# Fitting an antibody to the loops and helices of ClpS

How can an antibody cover aromatic rings and prolines while satisfying the charged side chains and backbone groups beside them? That is the problem posed by this site on ClpS, the ATP-dependent Clp protease adapter protein from Paracoccaceae. All structures and binding outcomes here are computed, not measured.

Target sequence: MSEKVVLLPKTATRSAPARPALHRVLLVNDDFTPRDFVVTVLGAVFRMGPERARGVMLTAHRRGCCVVAVFTREVAETKAGQATAMGTRAGYPLRFTTEPEC

Starting antibody Fv: VH: EVKLQESGPGLVAPSQSLSITCTVSGFSLSSDIFNWVRQPPGKGLEWLGMIYALGSIKYNSALKSRLSISKDNSKSQVFLKMNSLQTDDTARYYCARIKFVDPDTIEFYWGQGTSVTVSS VL: DIELTQSPASLAVSLGQRATISCRASKSNPSRENTYLFWYQQKPGQPPKLLIYLVSKRASGVPDRFWGSGSGTDFTLNIHPVEEEDAATYYCQHFLDGVLTFGAGTKLEIK

Here is the predicted structure of the unmutated complex.
Amino acid sequence: MSEKVVLLPKTATRSAPARPALHRVLLVNDDFTPRDFVVTVLGAVFRMGPERARGVMLTAHRRGCCVVAVFTREVAETKAGQATAMGTRAGYPLRFTTEPEC
Amino acid sequence: EVKLQESGPGLVAPSQSLSITCTVSGFSLSSDIFNWVRQPPGKGLEWLGMIYALGSIKYNSALKSRLSISKDNSKSQVFLKMNSLQTDDTARYYCARIKFVDPDTIEFYWGQGTSVTVSS
Amino acid sequence: DIELTQSPASLAVSLGQRATISCRASKSNPSRENTYLFWYQQKPGQPPKLLIYLVSKRASGVPDRFWGSGSGTDFTLNIHPVEEEDAATYYCQHFLDGVLTFGAGTKLEIK
């Protein structure tokens, strides 16, 4: 009940300009984290299906980063932290960041 | 304290295979990335490859056909095998540990290296 | 493939002066990624020792007279003031696109 999830890959944040902006979670590319591990994290933390997770990972590889999800600020920060911590426990510099959606 | 100790054959004949073991003590093998690097006498450093914490491997593309990297977490050992040795494979061979404490904090350690001479 | 050009090949510096060593990469990192650029010190008969990681961060136990800077494709290692014990060969190393590349090295001599 406390978690707010906006549909991926698009967000409806533009439809609520008078409310606090939602925050996007970004996967940041790095060359140390294996691709299969990134897909695993996207599935575990963001409940992303494997085909979609692979697309996100490949976009991050090509472009440097990719939007993963949009949430309220507190949820976005929590999810980004959880995903980053999974990487740290496995010994990878995997990074998920947050920023305002607009 | 983490210690890395390479052991290998010392002298190898041309066309034979090289096997080197890096024994890790003082910490867990399962969370770190290990690199193999060599240095010919009087020359610079050359990266051979790495094995990630969860077992995936990257190789130097110029040497990939001759290299095999593996590890055994239960024995705290990382292995390098190189086939079809030539005299220009004579070098000091190092294992080196990379640990990401977090995405912005890196611990990095080198072993002492083991000398390998390829000669008839 | 990434090329990493290190200059000068050697330099001689008086005690207490500044030594500056350059490392130039043929390709830059995307702007949002960490730049995995490292500097190592190697003395004869010893393994390399990490001095600097992520362009400018000093490794544990490295004195603040060593400092790295740079961005894009151009990076430097500075040593000031240079001390007798700094006589060594210095290597930069770059990790990008799954490839680790070493510079050719710079030999620092004390005059």

Numbering runs sequentially along each chain, not by an antibody scheme. Antibody residues are marked heavy-chain or light-chain; all others belong to ClpS. Each mutant is built on, and compared with, the incumbent, the best design so far.

## Around the target's Asn29 and Tyr92

With heavy-chain Ile33→Arg + light-chain Glu33→His, predicted affinity falls sharply. The isoleucine, in CDR-H1, grazes Phe32, Gly91 and Tyr92, while the glutamate, in CDR-L1, hydrogen-bonds to Asn29. Placing a charge beside a largely nonpolar patch may be costly, but the mutant has no reliable pose in which to check this.

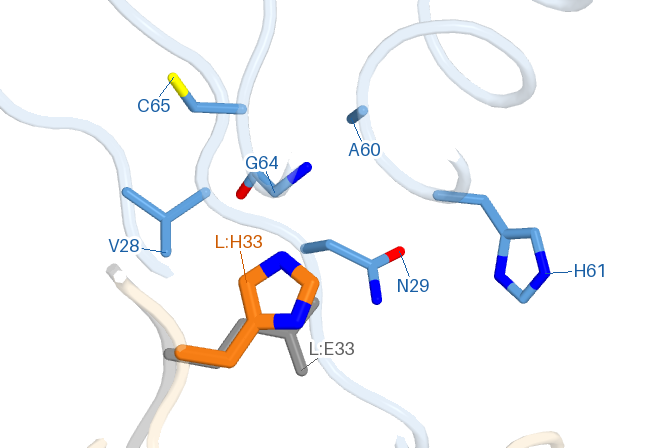
Light-chain Glu33→His near Asn29 and His61, with the old side chain gray, the new one orange and target residues blue. These views use one predicted model apiece and draw its polar contacts as dashes; the description keeps to bonds found in a majority of the models.

The modelled grip of heavy-chain Tyr52→Thr + light-chain Glu33→Thr is about unchanged, so the starting design stays. In CDR-H2, threonine gives up the tyrosine's packing against Phe32 and Pro34, and trades a hydrogen bond to the Phe32 backbone for one to Tyr92. The light-chain threonine rests against Asn29 and Gly64 without the old hydrogen bond. A new bond from heavy-chain Lys58 to the Asp31 backbone may help offset these losses.

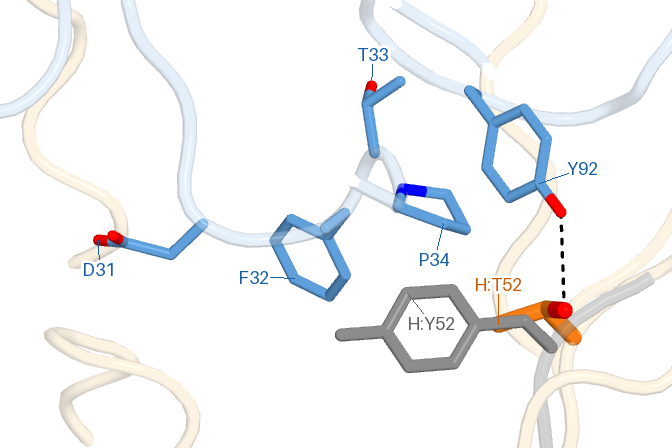
Heavy-chain Tyr52→Thr beside Phe32, Pro34 and Tyr92.

## The residues surrounding the target's Phe32

Versus the incumbent, heavy-chain Val101→Thr + heavy-chain Pro103→Phe + light-chain Tyr36→Phe is predicted to bind far worse. Originally, the valine brushes Thr88, the proline lies against Pro93 and Arg95, and the tyrosine meets Phe32. Losing proline's rigidity could reshape CDR-H3, though no dependable structure emerges to show it.

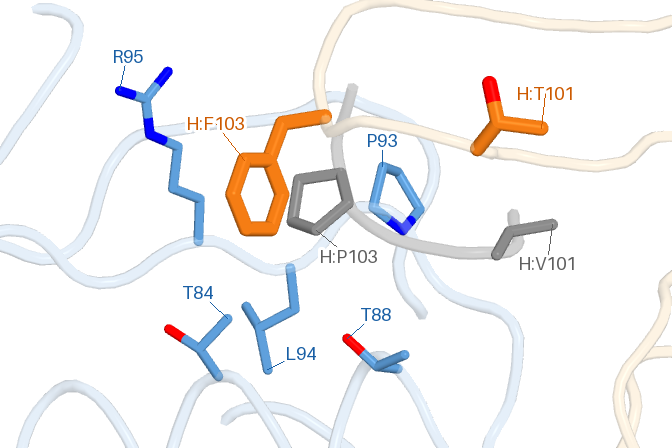
Heavy-chain Pro103→Phe + Val101→Thr near Thr88, Pro93 and Arg95.

Predicted affinity for heavy-chain Ser56→Thr + light-chain Tyr36→Trp goes down. Threonine sits more closely against Pro34, and tryptophan keeps the Phe32 contact while reaching Pro93 and hydrogen-bonding to the Asp30 backbone. These added contacts do not explain the decline.

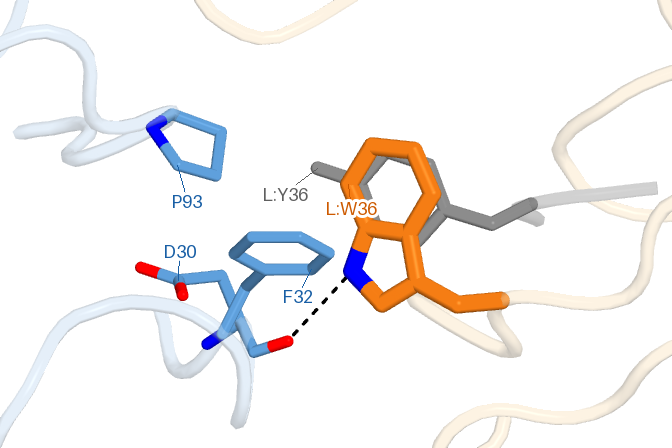
Light-chain Tyr36→Trp with Asp30, Phe32 and Pro93.

With heavy-chain Asp102→Tyr + light-chain Phe95→Leu, the computed grip loosens greatly. The aspartate has no steady partner on ClpS, whereas the CDR-L3 phenylalanine lies against Asp31 and Phe32. Branched leucine may fit there less well than a flat ring, but the mutant cannot be placed with confidence, and either substitution could be responsible.

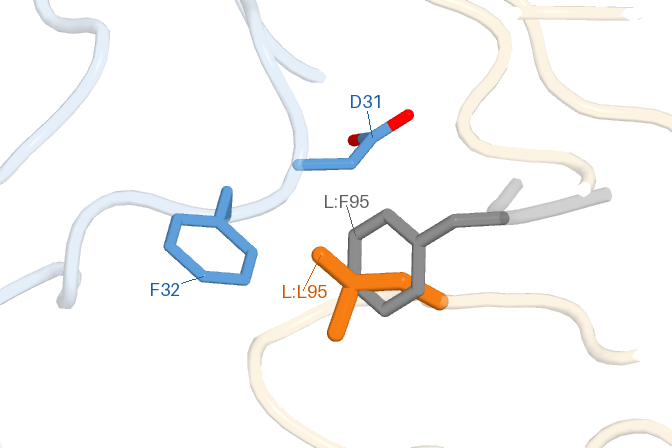
Light-chain Phe95→Leu beside Asp31 and Phe32.

Heavy-chain Phe100→Ile + heavy-chain Asp104→His + light-chain Phe95→Leu is expected to bind far worse than the incumbent. Besides repeating the leucine, it removes a CDR-H3 ring that spans Phe32, Gly91, Tyr92 and Pro93, and the negative charge that forms a salt bridge with Arg95. Each loss could matter; the new contacts are too uncertain to read.

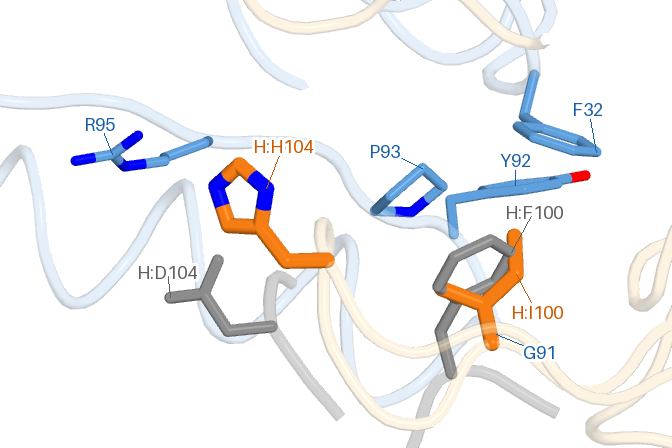
Heavy-chain Phe100→Ile + Asp104→His with Phe32, Tyr92, Pro93 and Arg95.

For heavy-chain Ile98→Val + light-chain Tyr36→Ile, predicted affinity drops. The shorter valine loses Phe32, although the new light-chain isoleucine still touches it. Elsewhere, heavy-chain Ile33 closes on Phe32 and light-chain Asn34 engages Asn29 and Asp30, while heavy-chain Leu54 leaves Tyr92. Side-chain reach around Phe32 may matter more than those gains.

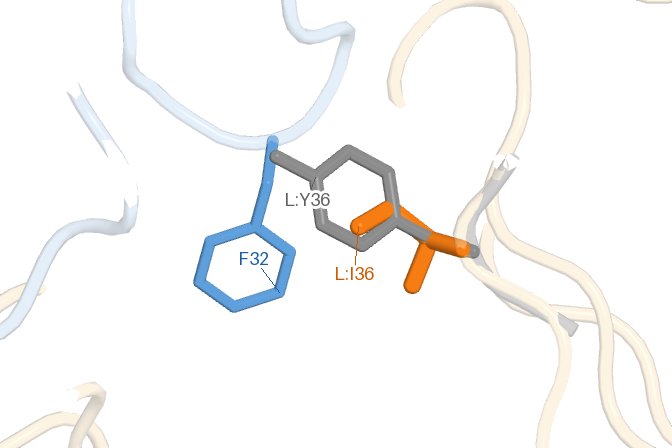
Light-chain Tyr36→Ile beside Phe32, with the old binder laid onto the new pose.

The modelled grip of heavy-chain Asp32→Val + light-chain Phe95→Ala tightens, and this mutant becomes the incumbent. Valine just reaches Ala90, where aspartate had no steady contact. Alanine keeps Phe32 but releases Asp31, and heavy-chain Ala53 takes over packing against Ala90 and Tyr92 from heavy-chain Leu54, adding a backbone hydrogen bond to Tyr92. A ring at light-chain position 95 thus appears dispensable here. Because alanine and leucine came with different companions, they cannot be compared directly.

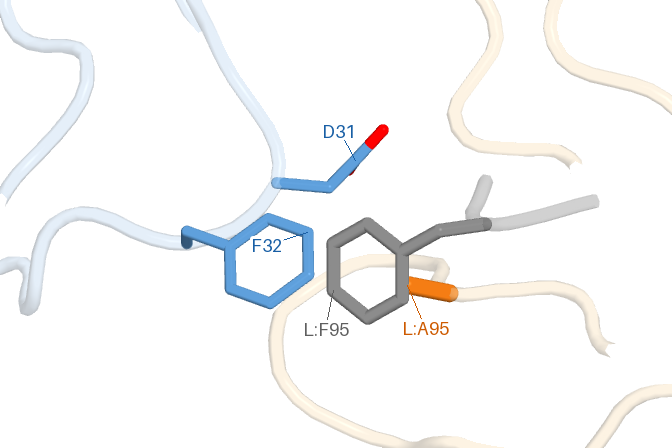
Light-chain Phe95→Ala beside Asp31 and Phe32.

## The target's stretch from Thr88 to Arg95

Versus this incumbent, heavy-chain Asp104→Glu + light-chain Asn34→Trp is predicted to bind far worse. Glutamate preserves the salt bridge to Arg95, and tryptophan, like asparagine, only skims that residue. Both side chains grow, but the contacts leave the large loss unexplained.

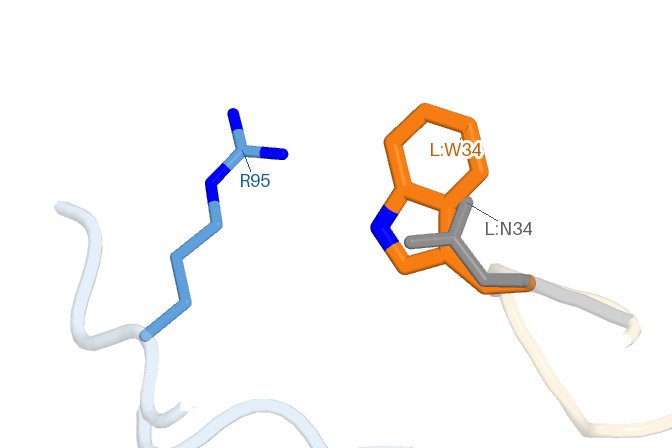
Light-chain Asn34→Trp near Arg95.

Predicted affinity for heavy-chain Tyr52→Asp + Ala53→Gly goes up, and both substitutions carry forward. The pose shifts: aspartate gives up the tyrosine's contacts with Phe32 and Pro34, lies against Ala90 and Tyr92, and hydrogen-bonds to the latter. Glycine replaces alanine's contacts with a backbone-to-backbone bond to Ala90.

Heavy-chain Ser31 now bonds to the backbones of Thr88 and Arg89. Heavy-chain Ile33 gains Gly91 as heavy-chain Phe100 loses it, and heavy-chain Pro103 leaves Pro93. The smaller pair plausibly lets the heavy chain settle against the end of this helix.

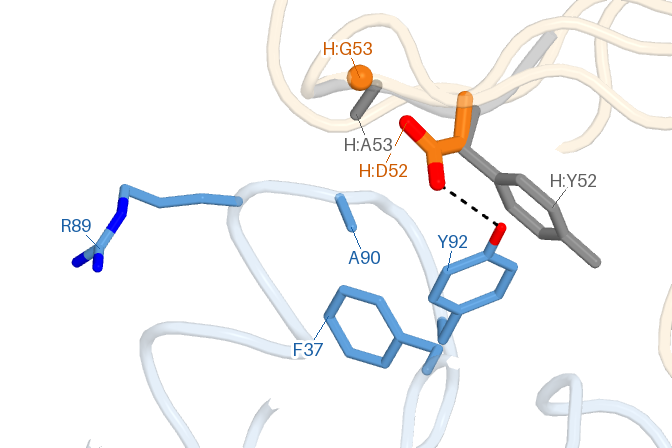
Heavy-chain Tyr52→Asp + Ala53→Gly near Arg89, Ala90 and Tyr92, with the old binder laid onto the new pose.

The computed grip of heavy-chain Ser31→Gly + light-chain Leu100→Ala neither tightens nor loosens appreciably, and the incumbent stays. Glycine loses the side-chain bond to Thr88 but keeps the backbone bond to Arg89. Alanine drops a faint Phe32 contact, while heavy-chain Lys58 gains a salt bridge with Asp36. The lost contacts seem either minor or compensated.

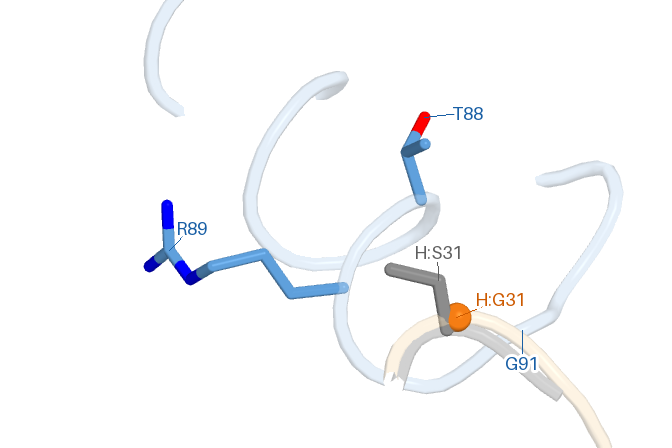
Heavy-chain Ser31→Gly with Thr88, Arg89 and Gly91.

Heavy-chain Gly53→Leu + light-chain Ser31→Asn is expected to bind far worse than the incumbent. Leucine presses against Ala90 and Gly91 in place of glycine's backbone bond, the pose shifts, and heavy-chain Ser31 loses its bonds to the helix. Asparagine reaches Arg62, Arg63 and Gly64, where serine had no steady partner, and heavy-chain Asp104 regains its salt bridge with Arg95. These gains apparently fall short, perhaps because leucine's bulk prevents a close backbone approach.

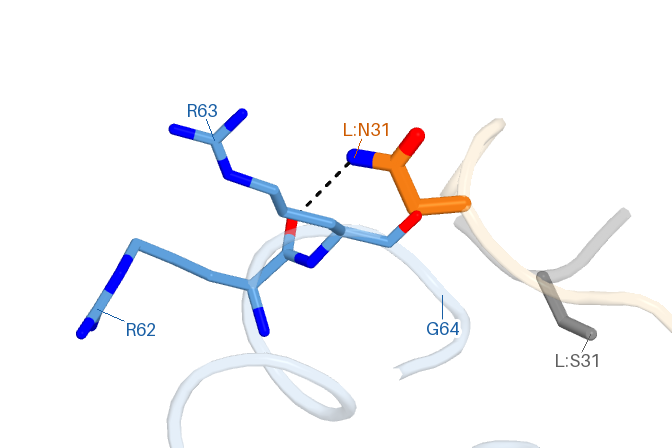
Light-chain Ser31→Asn near Arg62, Arg63 and Gly64, with the old binder laid onto the new pose.

## Between the target's Phe32 loop and the helix end

With heavy-chain Ile98→Lys + light-chain Pro30→Ala, predicted affinity goes down. Lysine still lies against Phe32, and alanine loses proline's glancing contact with His61. A possible cost is stripping water from a charged side chain where a hydrocarbon sat before.

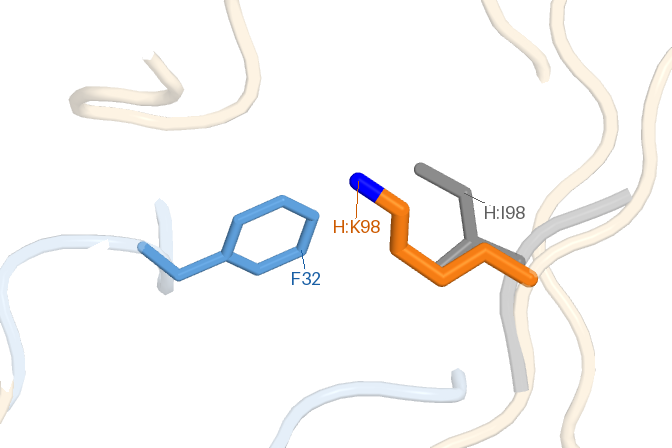
Heavy-chain Ile98→Lys beside Phe32.

The modelled grip of heavy-chain Ser31→Gly + Ser56→Asn + Ile98→Leu tightens, making it the incumbent. Glycine again keeps the Arg89 bond and loses the one to Thr88. Asparagine brushes Phe37, where serine had no steady contact, and leucine retains Phe32. Its different branching may suit that ring, but the contacts change little and no single substitution can take the credit.

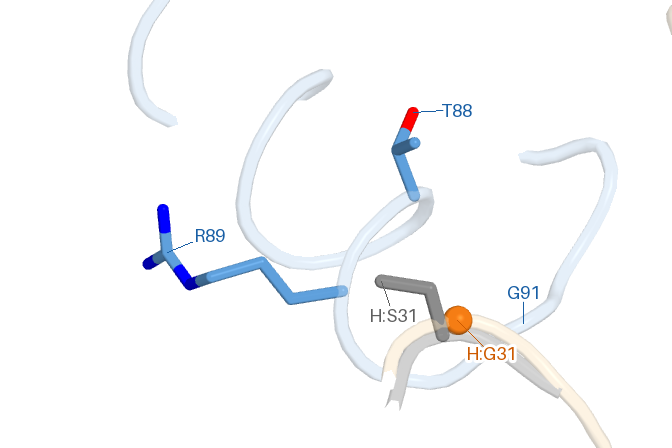
Heavy-chain Ser31→Gly near Thr88, Arg89 and Gly91.

Versus the incumbent, heavy-chain Asp52→Tyr + light-chain Asp97→Gln is predicted to bind far worse. Tyrosine recovers its original contacts with Phe32 and Pro34, but the pose shifts: heavy-chain Gly31 loses Arg89, and heavy-chain Ile33 loses Gly91 and Tyr92. Glutamine keeps a bond to Asp31 and turns to His61, abandoning aspartate's packing against Pro34 and its bond to the Arg35 backbone. Either substitution may disturb the backbone bonds that seem to hold the pose.

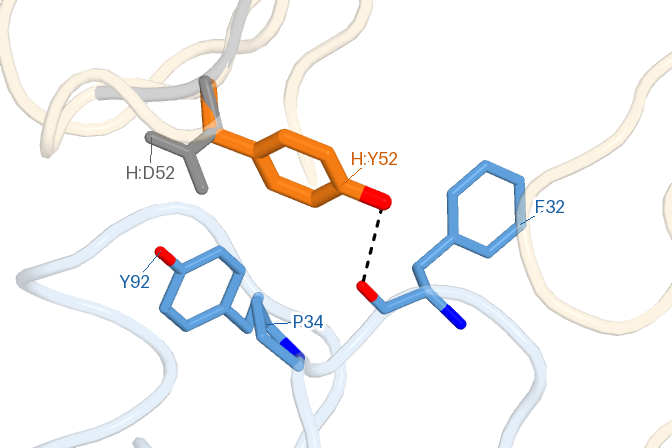
Heavy-chain Asp52→Tyr with Phe32, Pro34 and Tyr92, with the old binder laid onto the new pose.

## The whole interface

The best design carries heavy-chain Ser31→Gly + Asp32→Val + Tyr52→Asp + Ala53→Gly + Ser56→Asn + Ile98→Leu, together with light-chain Phe95→Ala. It is predicted to bind far better than the start, through a confidently modelled interface.

Final sequence: VH: EVKLQESGPGLVAPSQSLSITCTVSGFSLSGVIFNWVRQPPGKGLEWLGMIDGLGNIKYNSALKSRLSISKDNSKSQVFLKMNSLQTDDTARYYCARLKFVDPDTIEFYWGQGTSVTVSS VL: DIELTQSPASLAVSLGQRATISCRASKSNPSRENTYLFWYQQKPGQPPKLLIYLVSKRASGVPDRFWGSGSGTDFTLNIHPVEEEDAATYYCQHALDGVLTFGAGTKLEIK

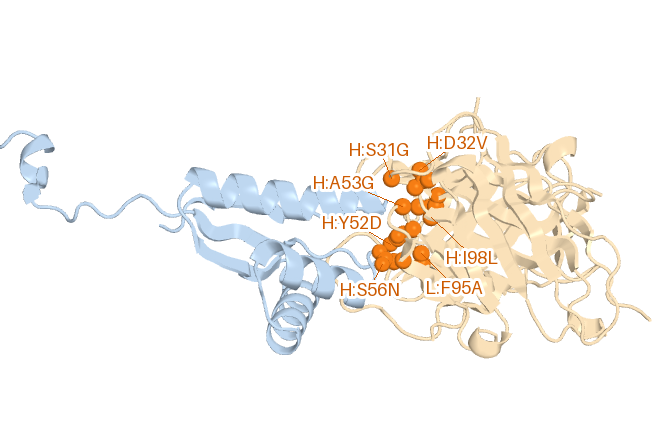
The final complex, with ClpS pale blue, the antibody pale orange and side chains that differ from the start as orange spheres.

The predictions favor an uncharged enclosure for the target's Phe32: aliphatic side chains at heavy-chain positions 33 and 98, and aromatic rings at heavy-chain 100 and light-chain 36, with alanine sufficient at light-chain 95. At the helix end, they favor small residues at heavy-chain 31 and 53, whose backbones bond to Arg89 and Ala90, and aspartate at heavy-chain 52 to meet Tyr92. Light-chain Asp97 and light-chain Gly98 add backbone bonds to Asp31 and Phe32.

Although substitutions always come in combination here, the predictions argue against positive charge at heavy-chain 33 or 98, shortening heavy-chain 98, and bulk at heavy-chain 52 or 53 once the helix is engaged. They favor a close fit over simply adding contacts at the rim.